The starting design is a 67-residue helical minibinder set against a peptidase C39-like domain-containing protein from Actinomycetes.

Target: MACLQSLLHGWTDIRLPMRELLSLALERGCYVVEPQGKVRGLIYRPFMAWVSSHFGFACQLVENTPIQESARAVRPGQALIASVSPEIRDPGTREPRRGGHLVLVHEAHGGTVRFHNPSGYSHNADSASLPMHVFERFHAGRGILVSAPP

Starting binder: MDELFDKMEEFFDKYAPGGLDEFKKFLKENGFSKSEMKDLFTLYQMEFFDEYSDDDEDFFDEFIDFI

The binder's first helix lies along the target's Arg19, Leu22 and Tyr121, and its third helix meets Leu26, Tyr31 and Val39. The loop that follows places binder Asp50 among the target's Tyr44, Ser83 and Arg142, while the fourth helix pairs acidic side chains with target Lys38 and Arg97.

All structures and changes in binding here are computed, not measured. Each mutant is built on, and compared with, the best design so far, called the baseline.

## Mutant 1

If we introduce A16V/Y52S/S53W, should we expect the binder to improve?

Prediction: No, expect no meaningful change. In the binder's loops, Ser52 trades tyrosine's packing on target Tyr44 and Arg142 for hydrogen bonds to Gly41, and Trp53 settles against target Gly100. Val16 loses the backbone bond to target Arg89. Gains and losses may cancel, and the baseline stays.

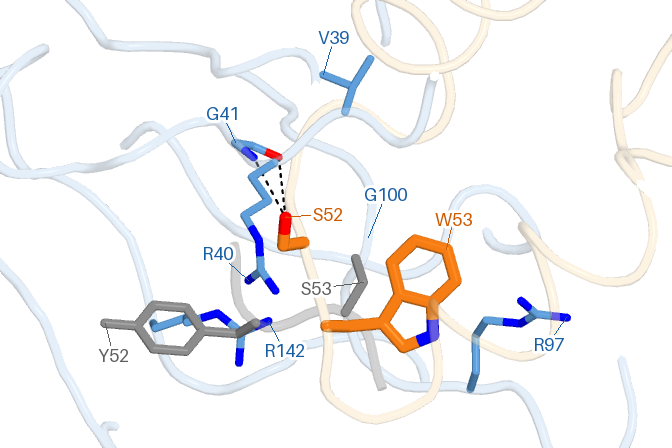
Y52S/S53W near target Gly41, Gly100 and Arg142, with old side chains gray, new ones orange and target residues blue. Each close-up shows one of several predicted models, with close polar atoms joined by dashes; a bond that most other predictions lack is treated as absent in the text.

## Mutant 2

Is E9H/E51I tolerated without loss of affinity?

Prediction: No, affinity is lost. Binder Glu9 rests on target Tyr121, and Glu51 hydrogen-bonds to the backbone of target Tyr44, which an isoleucine side chain cannot do. The mutant has no reliable pose, so the cause remains uncertain.

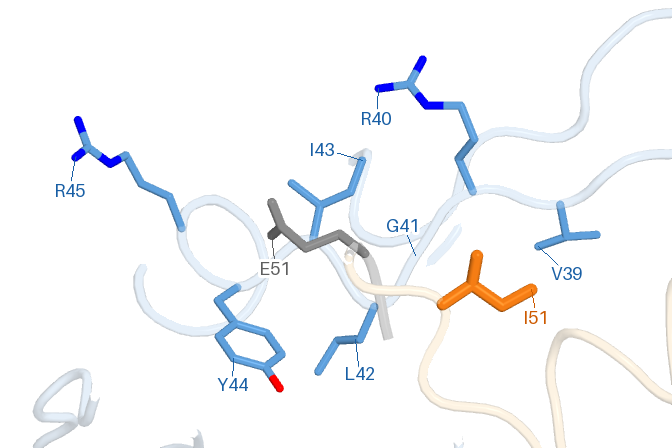
E51I beside target Leu42, Ile43 and Tyr44.

## Mutant 3

Consider Y52G/D55V/F60Y. Does it raise, lower or preserve binding?

Prediction: It roughly preserves it, though the mutant cannot be placed with confidence. It gives up the binder's Tyr52 ring, which lay on target Tyr44, and the Asp55 charge that paired with target Arg97. What might compensate is unclear, and the baseline stays.

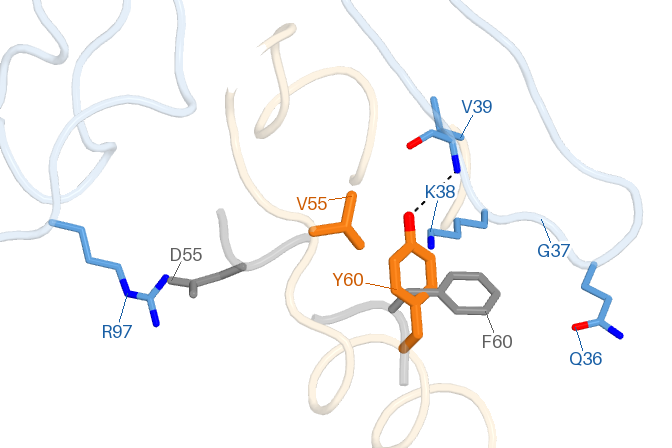
F60Y and D55V near target Gln36, Lys38 and Arg97.

## Mutant 4

Before we order E47L/F60Y, does it hurt binding?

Prediction: No, it helps. On the third helix, binder Glu47 only grazes the target, whereas Leu47 nestles against Met18, Leu22, Gly120 and Tyr121, a largely nonpolar patch that plausibly prefers hydrocarbon to charge. On the fourth, Tyr60 adds a hydrogen bond to the backbone of target Gln36. The pose shifts, bringing binder Glu9 and Asp13 to target His123. Neither substitution can take sole credit, and both enter the baseline.

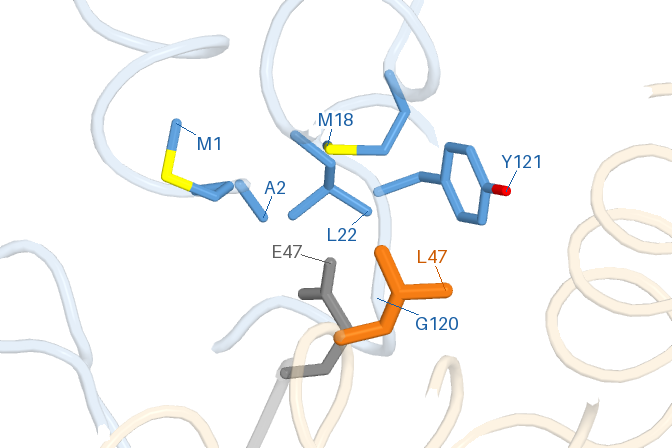
E47L among target Met18, Leu22, Gly120 and Tyr121.

## Mutant 5

Should we expect F12Y/F49V/Y52I to improve the binder?

Prediction: No, expect a decline. Binder Tyr12 adds a hydrogen bond to target Ser119, but Val49 loses phenylalanine's contact with target Pro86, and Ile52 moves from target Lys38 and Arg40 to Val39. The first helix also lets go of target His123. These losses seem to outweigh the gains.

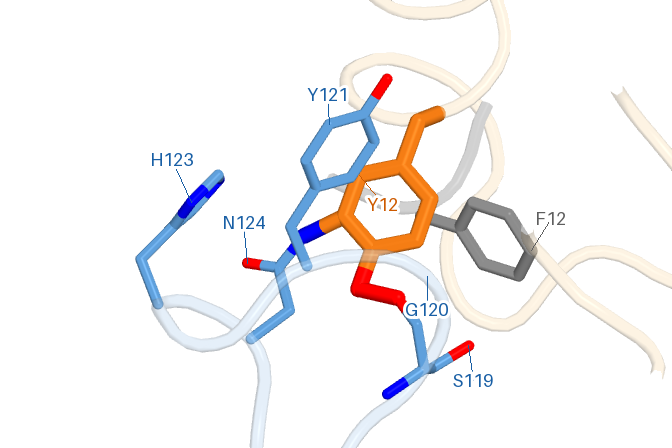
F12Y near target Ser119, Gly120 and Tyr121.

## Mutant 6

Is E9W/F12N tolerated without loss of affinity?

Prediction: No, affinity falls, and no dependable pose emerges. Binder Glu9 and Phe12 together cover the target's Ser119, Gly120, Tyr121 and His123. Small, polar asparagine may be a poor replacement for a ring lying on this loop, and tryptophan may be too bulky alongside it.

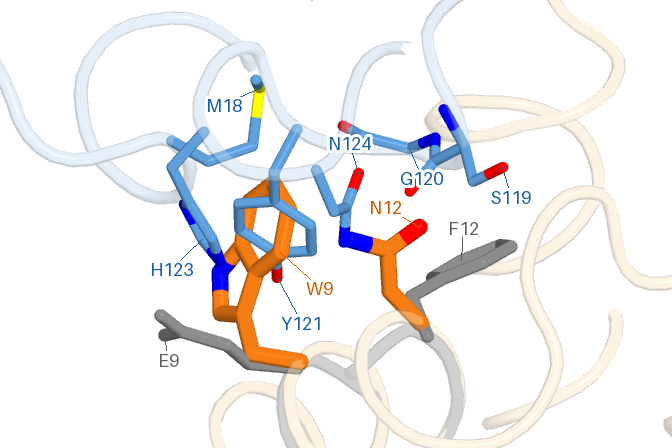
F12N/E9W laid onto the baseline pose, near target Tyr121 and His123.

## Mutant 7

Does K38L/L47F raise, lower or preserve binding?

Prediction: It lowers it. Binder position 38 only brushes target Gln36, before and after. Phe47 keeps target Met18, Leu22 and Tyr121 but loses Gly120, and the pose shifts, pulling binder Phe48 off target Pro86. The rigid ring may fit this patch less well than leucine.

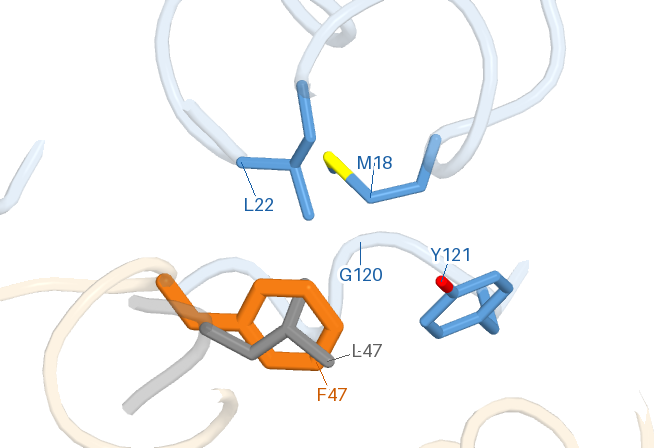
L47F against target Met18, Leu22 and Tyr121.

## Mutant 8

Would P17D/F49L/D55V hurt binding?

Prediction: No, it helps. Binder Asp17 stays against target Arg89 and adds a salt bridge that proline cannot form. Leu49 trades packing on target Pro86 for a backbone bond with His101. Val55 leans on target Arg97, which aspartate by now scarcely reaches, probably suiting the nonpolar part of that long side chain. All three join the baseline, their separate shares unknown.

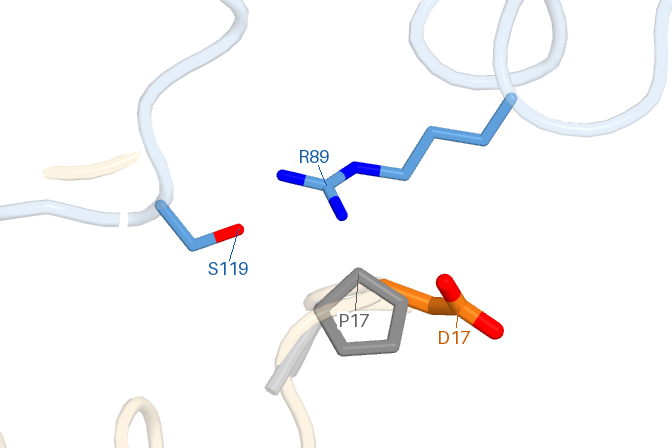
P17D beside target Arg89 and Ser119.

## Mutant 9

If we introduce E51S/Y52G/D56S, should we expect improvement?

Prediction: Yes, a large one. In the baseline, binder Glu51 holds the site formed by target Tyr44, Ser83 and Arg142. The shorter Ser51 instead lies on target Arg40 and Gly41, hydrogen-bonding to the latter, while binder Asp50 regains Tyr44. The backbones of Ser51 and Gly52 bond to target Arg142. Small residues may let this loop sit closer, with a single acid serving the site. Binder position 56 has no lasting contact either way. All three carry forward.

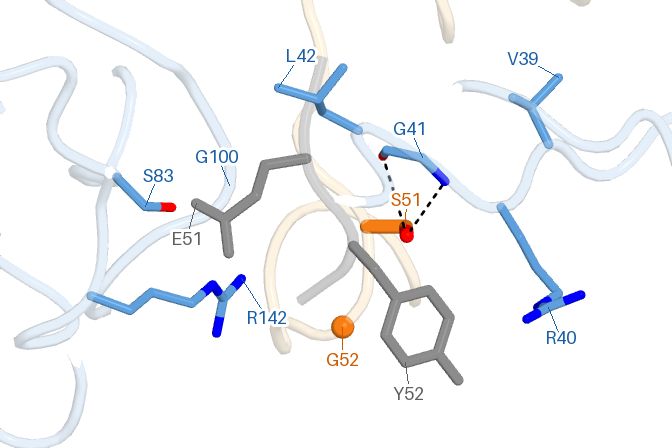
E51S/Y52G near target Arg40, Gly41 and Arg142.

## Mutant 10

Is M46I/S53R tolerated without loss of affinity?

Prediction: No, affinity drops sharply, with no trustworthy pose. Binder Met46 fits among target Leu26, Tyr31 and Val39, where branched isoleucine may lack the reach. Arg53 would put positive charge near target Arg98 and Arg142. Either could be responsible.

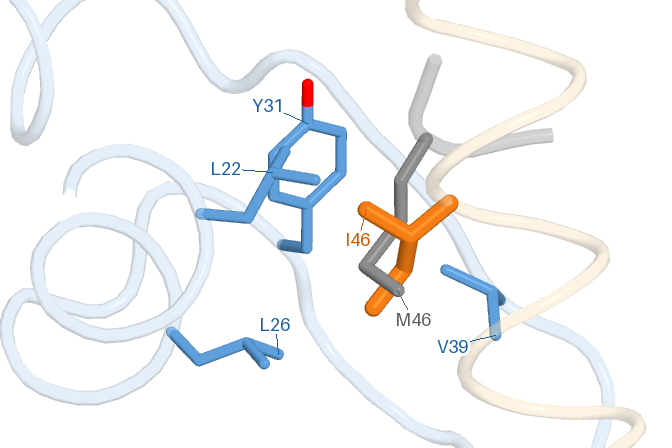
M46I near target Leu26, Tyr31 and Val39.

## Mutant 11

Consider A16S/L47E/L49I. Does it raise, lower or preserve binding?

Prediction: It lowers it greatly, and the pose is uncertain. Binder Ala16 bonds to target Ser119 through its backbone, and Leu49 now only skims the target. The likeliest cost is Glu47, which returns a charge to the nonpolar patch at target Met18 and Leu22.

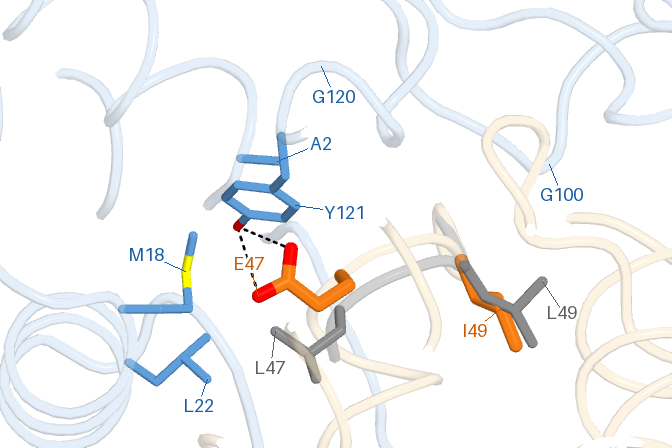
L47E/L49I near target Met18, Leu22 and Gly100.

## Mutant 12

Before we order G52Y/Y60F, does it hurt binding?

Prediction: Yes, binding suffers. Binder Phe60 still rests on target Lys38, and Tyr52 keeps the backbone bond to target Arg142. However, binder Asp50 loses its bond to target Leu42 and its packing on Tyr44, and binder Ser51 releases Arg142. The larger residue at 52 may unsettle the loop.

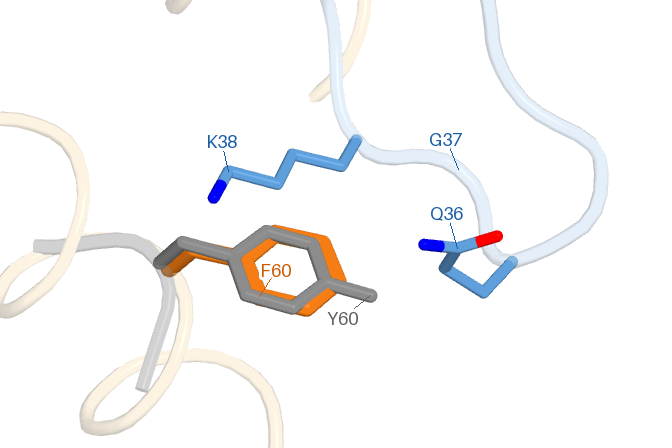
Y60F beside target Gly37 and Lys38.

## Mutant 13

Should we expect E9Y/F12R/F59Y to improve the binder?

Prediction: No, expect a steep decline. Binder Tyr9 leaves target Tyr121 and His123 for Met18, Arg12 hardly reaches the loop that phenylalanine covered, and binder Asp13 loses its bonds to target His123 and Asn124. Binder position 59 stays peripheral, so the loosened first helix is the probable cause.

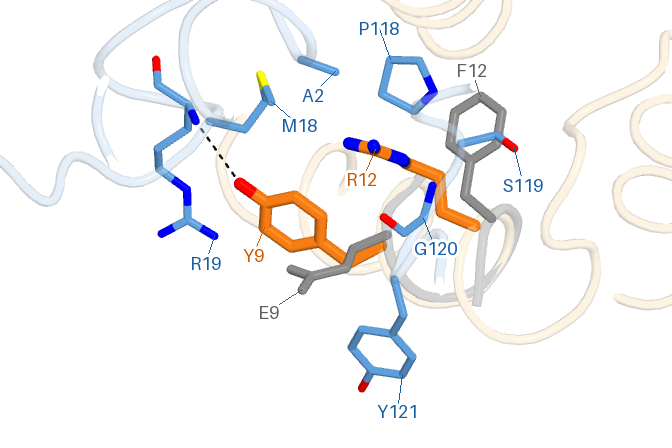
F12R/E9Y near target Met18, Ser119 and Tyr121.

## Mutant 14

Is L49F/G52Y/Y60F tolerated without loss of affinity?

Prediction: No, much affinity is lost, and the binder cannot be reliably positioned. This is mutant 12 plus L49F, and it fares worse, suggesting that phenylalanine no longer suits this loop position. Binder Leu49's faint contacts with target Gly41 and Gly100 do not explain why.

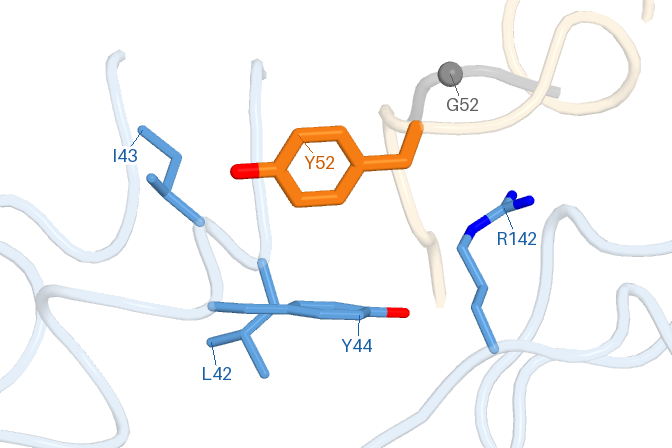
G52Y near target Tyr44 and Arg142.

## Mutant 15

Does F12Y/A16P/L49F raise, lower or preserve binding?

Prediction: It lowers it substantially. The substituted positions keep much the same contacts, so they explain little directly. Elsewhere, binder Phe48, Asp50 and Ser51 lose contacts with target Ser119, Leu42 and Arg142, respectively. Phe49 may disturb its neighbors, though the other substitutions could contribute.

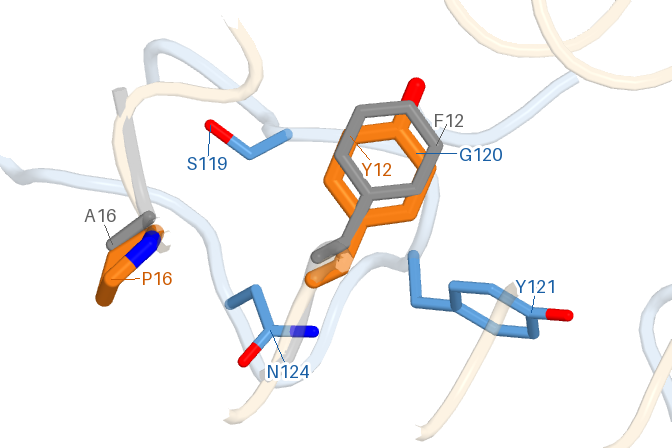
F12Y/A16P near target Ser119, Gly120 and Tyr121.

## Mutant 16

Would F5E/T42S/E57Y hurt binding?

Prediction: Yes, badly. Binder Glu5 hydrogen-bonds to the backbone of target Arg19 but abandons Leu22. Ser42 swaps threonine's packing on target Val33 for a bond to Gly37, and Tyr57 forfeits the salt bridge to target Lys38. The pose shifts and the first helix loses target His123. The new polar contacts apparently cannot repay these losses.

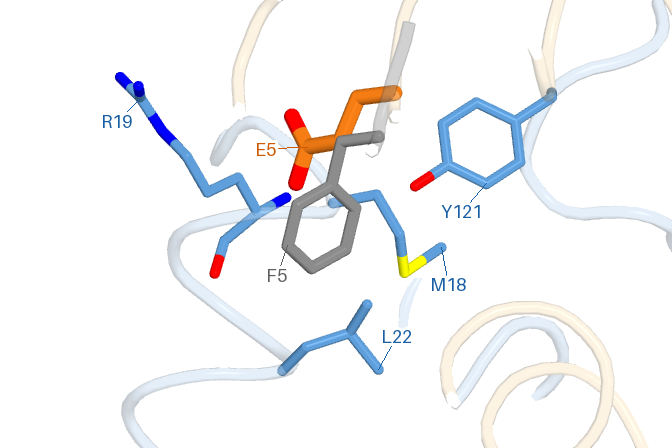
F5E near target Arg19 and Leu22.

## What the target wants

The best design is mutant 9, carrying P17D/E47L/F49L/E51S/Y52G/D55V/D56S/F60Y. It has a confidently modelled interface and is predicted to bind far better than the start.

Its sequence: MDELFDKMEEFFDKYADGGLDEFKKFLKENGFSKSEMKDLFTLYQMLFLDSGSDVSEDFYDEFIDFI

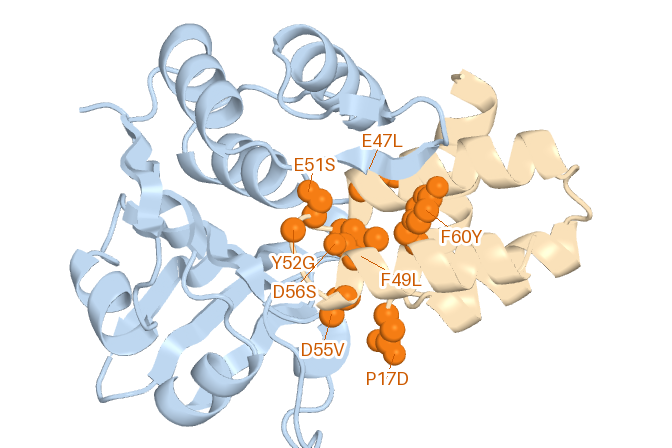
The whole complex, target pale blue and binder pale orange, with side chains that differ from the start as orange spheres.

The predictions favor a nonpolar center: binder Phe5, Met46 and Leu47 over the target's Met18, Leu22, Leu26 and Tyr31, with binder Phe48 on target Pro86 and His101. The first helix does best with Glu9, Phe12 and Asp13 along the target's Ser119 to Asn124 loop.

Binder acids should meet the target's basic residues: Asp17 with Arg89, Asp50 with Arg142, Glu57 with Lys38 and Asp58 with Arg97. Small Ser51 and Gly52 appear to help Asp50 stay seated, while Val55 and Tyr60 add packing on target Arg97 and Lys38.

The predictions argue against charge at binder positions 5 and 47, a ring at 47, replacing Glu9, Phe12 or Met46, and aromatic residues at 49 or 52 once that loop is trimmed. Because the substitutions came in groups, most of these preferences remain inferences.